# Designing a nanobody against TusB

TusB is a small bacterial protein, one subunit of a sulfurtransferase complex that relays sulfur for tRNA modification.

Target sequence: MTMANLYLIDRPFADSALGLLKQDGDAEVVLIQDGVYLGNGASLGKAKRVYAVKRDVERRGLGGFVGKSVQLIDYPELVDILFANKVLNFA

Starting nanobody (VHH) sequence: QVQLVESGGGLVQAGGSLRLSCAASGYTGSFFLVGWFRQAPGKEREGVAAMSDSLGLILYADSVKGRFTISRDKGKNTVYLQMDSLKPEDTATYYCAAKLSLYGGPQDAQWGQGTQVTVSS

A model of the two together, with the target as the first chain:
Amino acid sequence: MTMANLYLIDRPFADSALGLLKQDGDAEVVLIQDGVYLGNGASLGKAKRVYAVKRDVERRGLGGFVGKSVQLIDYPELVDILFANKVLNFA
Amino acid sequence: QVQLVESGGGLVQAGGSLRLSCAASGYTGSFFLVGWFRQAPGKEREGVAAMSDSLGLILYADSVKGRFTISRDKGKNTVYLQMDSLKPEDTATYYCAAKLSLYGGPQDAQWGQGTQVTVSS
Repeated sequence: MTMANLYLIDRPFADSALGLLKQDGDAEVVLIQDGVYLGNGASLGKAKRVYAVKRDVERRGLGGFVGKSVQLIDYPELVDILFANKVLNFA
Repeated sequence: QVQLVESGGGLVQAGGSLRLSCAASGYTGSFFLVGWFRQAPGKEREGVAAMSDSLGLILYADSVKGRFTISRDKGKNTVYLQMDSLKPEDTATYYCAAKLSLYGGPQDAQWGQGTQVTVSS
């Protein structure tokens, strides 16, 4: 069994990531920068985990906007996640 | 085959400075993400700093912010960690790590062997 793919998403390439997420039932997602605007959307589908960078959410005033299931992460957590996982880059 | 080699570690007194280097061999492309990690005896490895030109990001752990600076040479695939105002709690083995450009699909990280930093009081 292969490890789940982790999708790193920022806005310019988000549409490509969303297309692939529909086909990846085990996907995990990290939203950064303007990608955090996806944090309340059904478009992330059946992703097993969704992270969003806390500072990116706060800088945009989105603290009440992101969905309850989205885990806010700080920079140390982001670095750990990116280095521990198979990452597809859509940022 | 890409190989990452750290250098620049050593023994330094508290308040001092060190500059770590990480050189890549066997690779001439850009890095998607590069970073520095550290591990003290009996503790889990933790992220210290990371950068990605393609993501427009420079990230630091809170414990080193304002004291450490990550940078790189554009032409040489060499990554640096400048460590100023060192404290005994910075004592650890420091590792560089990289994720290469996304050519070829999802990527595992490449890791260096580590360099020891010891900060005495």

The site lies mostly at the target's C-terminal end, where a helical stretch from Y75 to F83 leads through a loop, N85 and K86, into a strand from V87 to F90. Target residues M3, L8, I32, Q33 and A91 complete it.

All structures and binding effects described here are computed, and none has been measured in the laboratory. Each design is made from the best one so far, called the parent, and compared with it. Mutations are always in the nanobody, and both chains are numbered sequentially, with no antibody numbering scheme.

## Design 1: G105L

G105 lies in CDR3. The starting nanobody cannot be placed reliably on the target, so no contacts can be assigned to this glycine.

Predicted affinity increases greatly, and G105L is carried forward. The leucine only grazes target V87 and L88, which hardly explains so large an effect. Replacing a flexible glycine may help the loop settle into a shape that fits the site.

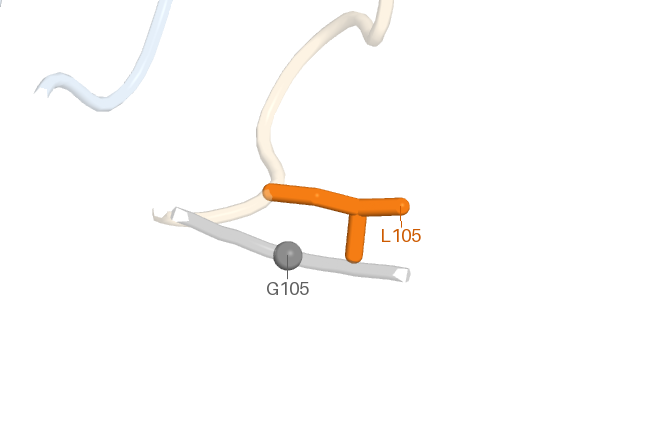
G105L, with no target residue near enough to draw; close-ups show old side chains in gray, new ones in orange and target residues in blue. Dashes in these pictures mark polar contacts in a single prediction; the text counts only contacts that most of the models share.

## Design 2: Y103P

The CDR3 tyrosine Y103 rests against N89 in the target's strand.

The design comes out far behind in the prediction and is dropped. P103 makes no consistent contact with the target. Proline removes the aromatic ring and restricts the backbone, and either change could be costly with this parent's particular set of side chains.

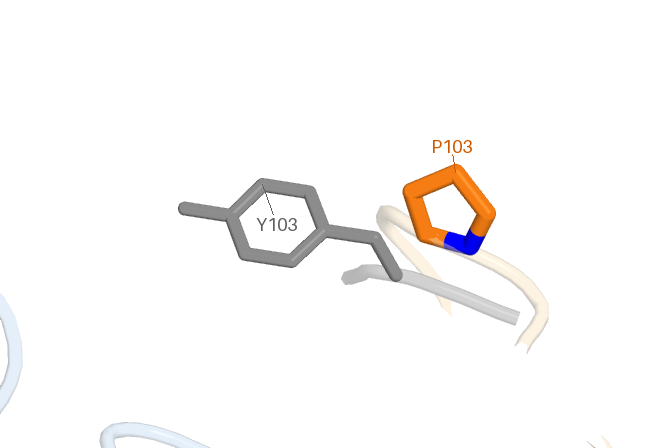
Y103P, with the parent superimposed on the new pose and no target residue near enough to draw.

## Design 3: L57Q

In CDR2, L57 lies against Y75 and V79 on the target's helix.

The mutation is predicted to weaken binding, so L57 stays. Glutamine keeps the contact with target Y75 but loses V79, and a new contact between nanobody F32 and target L82 does not compensate. A polar amide is probably a poorer partner than leucine for this nonpolar helix face.

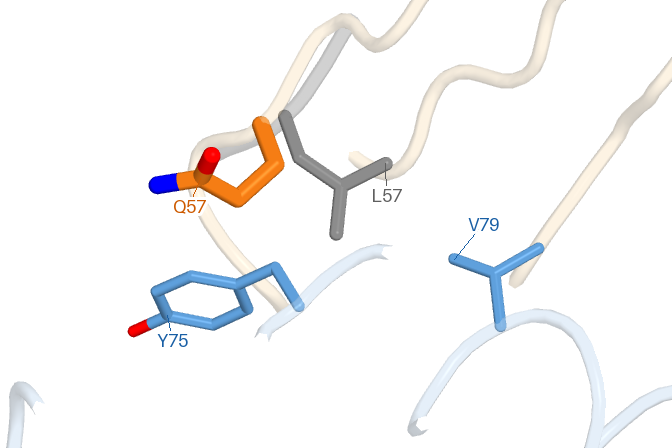
L57Q beside target Y75 and V79.

## Design 4: G104L

G104, in CDR3, forms a backbone-to-backbone hydrogen bond with target N89.

Predicted affinity decreases sharply, and the glycine is retained. L104 reaches target F90, but the hydrogen bond disappears, as does the contact of nanobody L57 with target V79. Glycine likely permits a close approach or a backbone conformation that leucine cannot match.

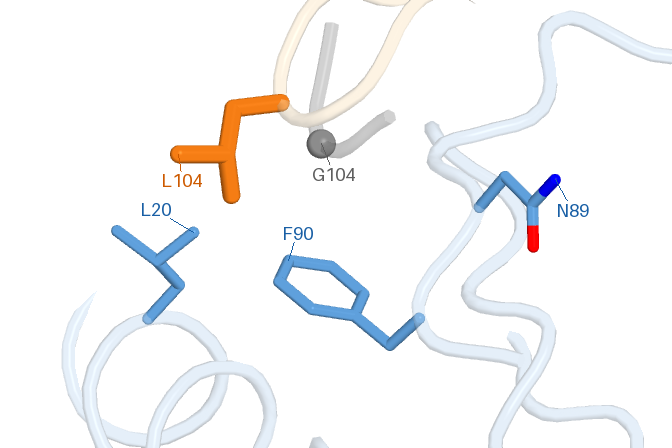
G104L with target L20, N89 and F90.

## Design 5: L33V

L33 in CDR1 contacts target V79, L82 and F83, which form a hydrophobic patch on the helix.

This design falls behind the parent in the prediction. Valine touches only F83. In addition, nanobody F32 loses target N89 and nanobody L57 loses target V79. Valine is hydrophobic too, but being one carbon smaller it seems unable to fill the space. L33 remains.

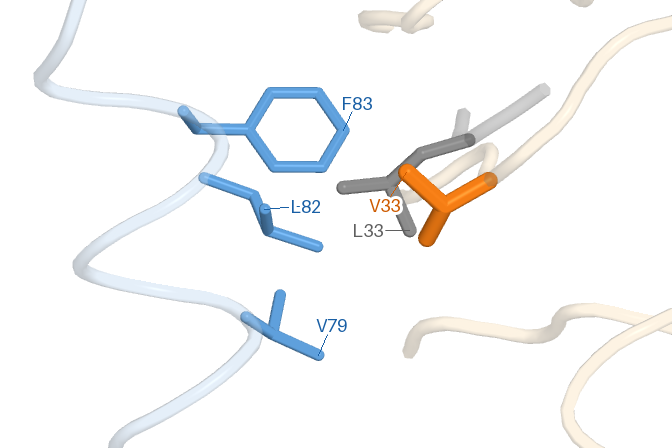
L33V facing target V79, L82 and F83.

## Design 6: P106L

The ring of P106, in CDR3, sits against target K86 and L88.

Binding is predicted to weaken, and the parent stands. L106 contacts target V87 and N89 instead. Nanobody Y103 leaves target N89, and the backbone hydrogen bonds from nanobody G104 to target N89 and from nanobody Q107 to target V87 both break. Proline's rigidity may help keep the loop aligned with the target's strand.

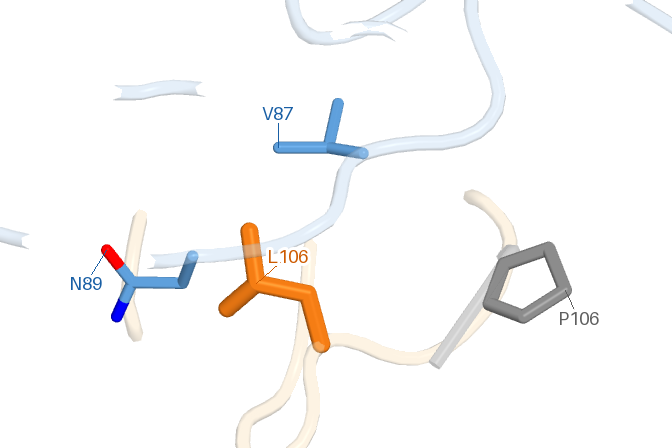
P106L with target V87 and N89, the parent superimposed on the new pose.

## Design 7: D108L

D108, in CDR3, makes a salt bridge with target K86.

Predicted affinity increases, and this design becomes the parent. L108 packs against target K86 and M3. A salt bridge near the surface often contributes little, because water solvates both charges well. Leucine probably gains more by covering nonpolar surface, which includes the long hydrocarbon stem of the lysine.

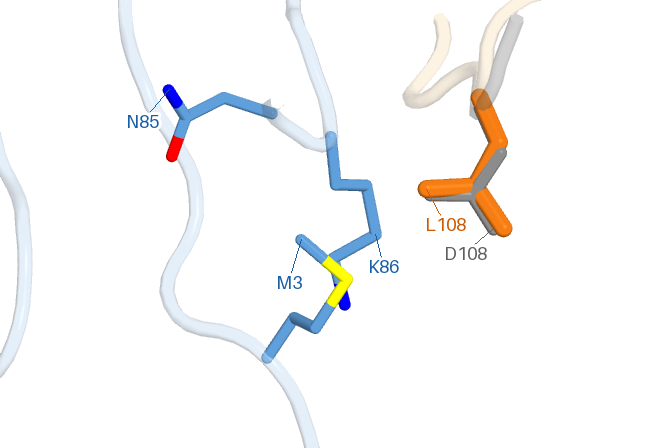
D108L near target M3, N85 and K86.

## Design 8: K99L

The CDR3 lysine K99 donates hydrogen bonds to the backbone of target L82 and N85, at the end of the helix.

The design comes out ahead in the prediction, so K99L is kept. Leucine gives up those bonds and nestles against target L82 and F83. The likely advantage is that it covers the hydrophobic patch without bringing a charge into the interface.

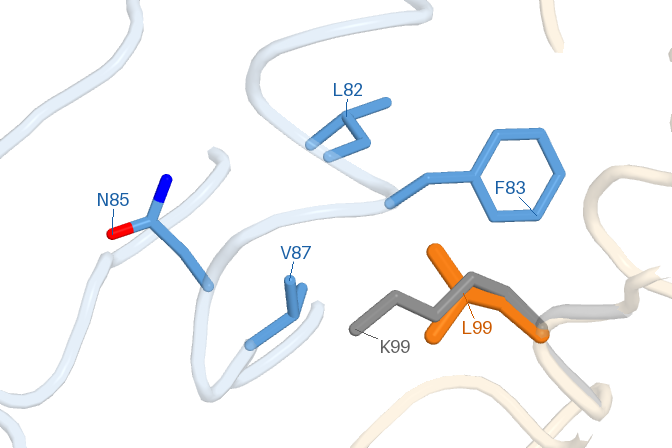
K99L among target L82, F83, N85 and V87.

## Design 9: S54T

S54 is in CDR2 and has no lasting contact with the target.

Predicted affinity is essentially unchanged, and the parent is retained. Threonine just brushes target Q33. An extra methyl group at the rim of the interface apparently buries too little surface to matter.

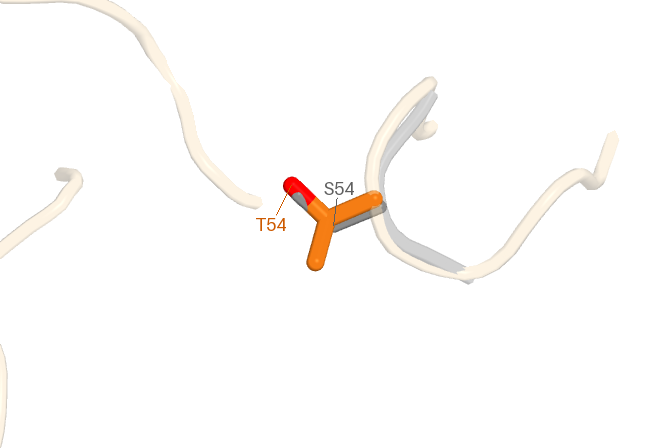
S54T, with no target residue within drawing range.

## Design 10: F32L/S54T/S101N/Y103P

F32 in CDR1 packs against target L8 and N89, and Y103 also contacts N89. Neither S54 in CDR2 nor S101 in CDR3 touches the target consistently.

Together the mutations are predicted to strengthen binding, and all four pass into the new parent. L32 keeps the phenylalanine's partners. T54 lightly touches target Q33 and A91, while N101 and P103 graze target N89. Elsewhere, nanobody L55 gains target L8 and nanobody L99 gains target V87.

Closer hydrophobic packing may explain the gain, but no single mutation can be credited. Y103P was very costly in design 2, so its effect appears to depend on the surrounding residues.

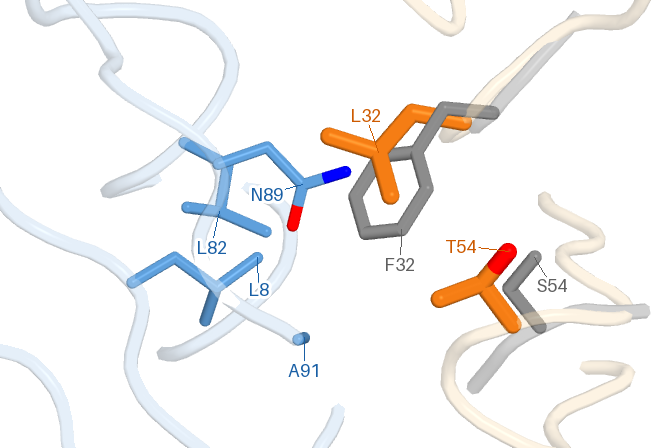
The F32L and S54T mutations with target L8, L82, N89 and A91.

## Design 11: L32F/T54S/L99K/N101S

These mutations restore four starting residues. In the parent, L32 contacts target L8 and N89, and L99 contacts target L82, F83 and V87. T54 skims target Q33 and A91, and N101 skims N89.

A large decrease in predicted affinity follows, and the design is set aside. K99 recovers its hydrogen bonds and still touches target L82 and F83, but loses V87. Both serines lose contact, and nanobody L55 leaves target L8. New contacts of nanobody F32 with target L82 and nanobody L59 with target V79 do not make up the difference.

Design 8 suggests that the lysine accounts for part of the loss. This sequence also retains P103 without the mutations that accompanied it, much as in design 2.

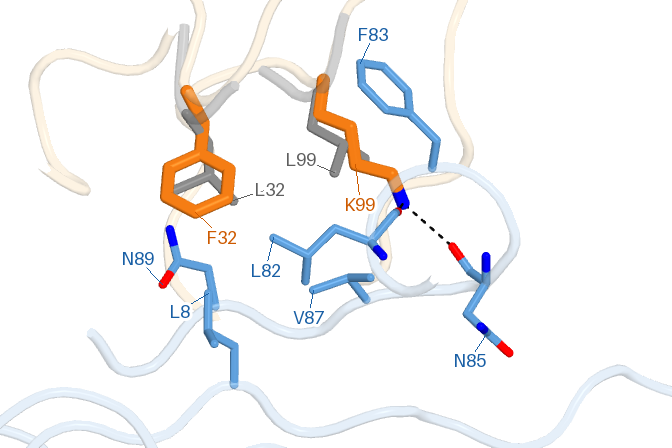
The L99K and L32F mutations with target L8, L82, F83, N85, V87 and N89.

## Design 12: A98L/L99F/P106L/L108Q

All four positions are in CDR3. A98 grazes target F83, and L99 lies against target L82, F83 and V87. P106 contacts target K86 and L88, while L108 contacts target M3 and K86.

The combination comes out behind in the prediction and is not kept. L98 and F99 reach no new partners. L106 adds target N5 and V87, nanobody L59 adds target V79, and Q108 loses target M3. More contacts thus need not mean a better design. P106L is a plausible contributor, given design 6, as is the polar residue at 108, but their effects cannot be separated.

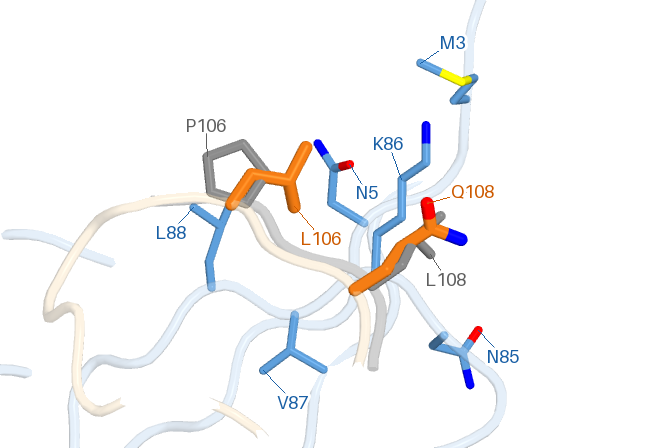
The P106L and L108Q mutations with target M3, N5 and N85 through L88.

## Design 13: L33I

L33 still spans target V79, L82 and F83.

The prediction places this design level with the parent, which keeps its leucine. I33 holds target L82 and F83 but not V79, and nanobody L99 loses target F83. Unlike valine, isoleucine matches leucine in volume and reaches L82, suggesting that size matters more here than branching.

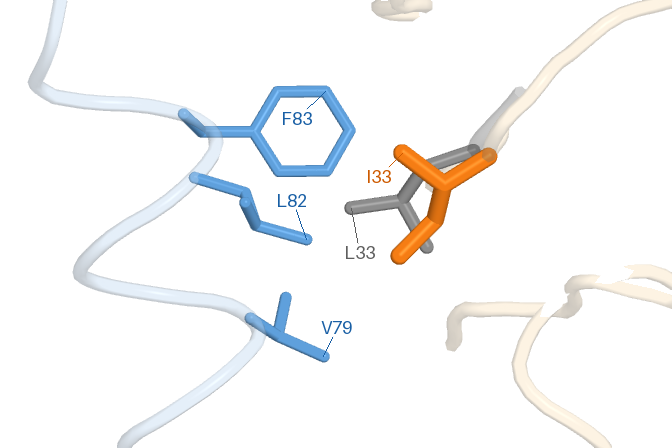
L33I against target V79, L82 and F83.

## Design 14: L108I

L108 rests on target M3 and K86.

Predicted affinity holds steady, and the parent is unchanged. I108 contacts only K86, while nanobody N101 gains a hydrogen bond to target N89. The M3 contact looks dispensable, so the gain in design 7 may owe more to placing a nonpolar group beside K86.

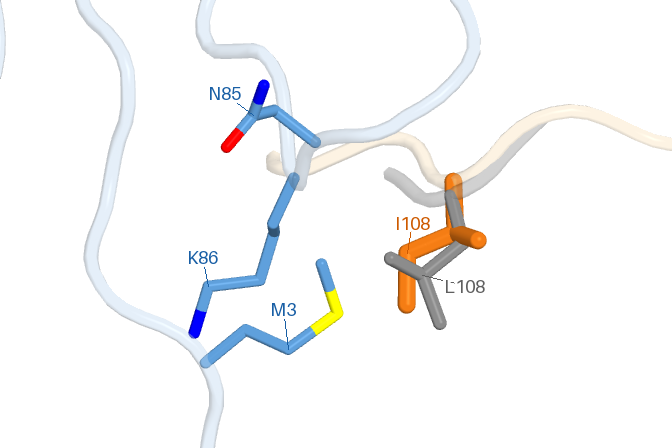
L108I near target M3, N85 and K86.

## Design 15: L59Y/P103D/P106L/Q107N

L59 in CDR2 packs against target Y75 and P76. In CDR3, P103 grazes target N89, P106 contacts target K86 and L88, and Q107 forms its backbone hydrogen bond with target V87.

Predicted affinity decreases, so none of these mutations is adopted. Y59, L106 and N107 preserve their predecessors' contacts, but D103 has no stable partner. The backbone bond to target N89 shifts from nanobody G104 to L105, which also meets target F90. Nanobody L99 loses target V87, and nanobody L108 loses target M3. CDR3 appears to settle less favorably along the strand. P106L is again a suspect, though it is not isolated here.

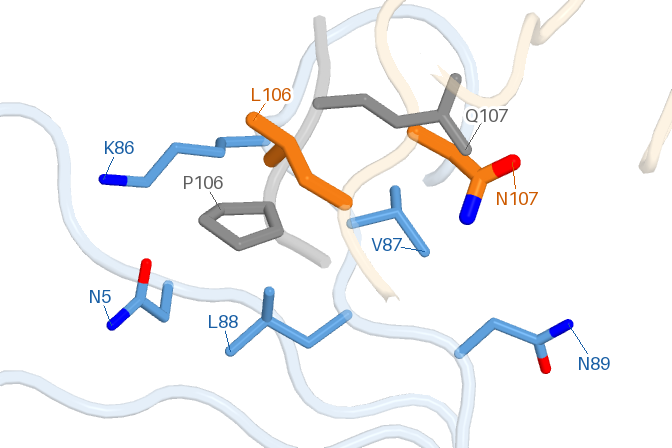
The P106L and Q107N mutations with target N5 and K86 through N89.

## Design 16: L102R

L102, in CDR3, makes no persistent contact with the target.

The mutation is predicted to leave binding about the same and is not carried forward. Arginine finds no partner either, although nanobody N101 forms a hydrogen bond to target N89. Position 102 probably faces solvent, where a charge is easily accommodated.

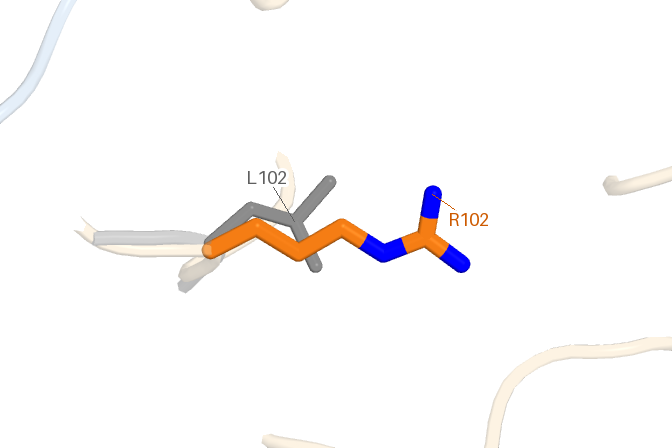
L102R, with no target residue near enough to appear.

## Design 17: L55Y

L55, in CDR2, packs against target L8.

The design finishes far behind in the prediction and is discarded. Y55 contacts target I32 and Q33 in place of L8, and nanobody L57 loses target V79. Nanobody N101 again bonds to target N89, to no evident benefit. The large ring probably cannot fit where leucine sits and displaces CDR2.

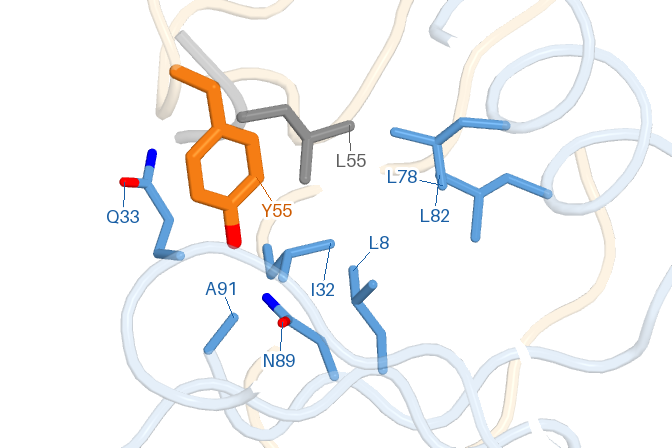
L55Y surrounded by target L8, I32, Q33, L78, L82, N89 and A91.

## What TusB wants from a binder

The best overall is design 10, which carries F32L/S54T/K99L/S101N/Y103P/G105L/D108L. It is far ahead of the starting nanobody in predicted binding, and its interface is modelled with confidence.

Final sequence: QVQLVESGGGLVQAGGSLRLSCAASGYTGSFLLVGWFRQAPGKEREGVAAMSDTLGLILYADSVKGRFTISRDKGKNTVYLQMDSLKPEDTATYYCAALLNLPGLPQLAQWGQGTQVTVSS

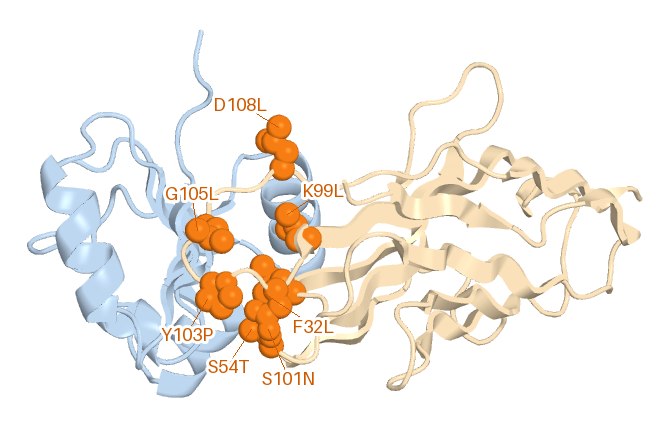
The final complex, with the target in pale blue, the nanobody in pale orange and side chains that differ from the start as orange spheres.

The predictions favor hydrophobic coverage of the target's helix. Nanobody L57 and L59 cover its Y75 end, while L33 and L99 cover target L82 and F83. Nanobody A50 adds a contact with target V79, and F37, A97 and A109 surround target F83. Nearby, nanobody L32 and L55 meet target L8. Leucine-sized side chains suit these surfaces, with isoleucine also acceptable at nanobody position 33.

Along the target's strand, the predictions favor backbone pairing, from nanobody G104 to target N89 and from Q107 to target V87. Glycine at 104, leucine at 105 and proline at 106 appear to support this arrangement. Beside target K86, leucine or isoleucine at nanobody position 108 is preferable to a salt-bridging aspartate. Positions 54 and 102 tolerate the changes tried.

The changes to avoid, by the same predictions, are shrinking nanobody L33 to valine, enlarging L55 to tyrosine, placing glutamine at 57 or lysine at 99, and replacing G104 or P106 with leucine. Proline at 103 is favored only as part of the combination in which it succeeds.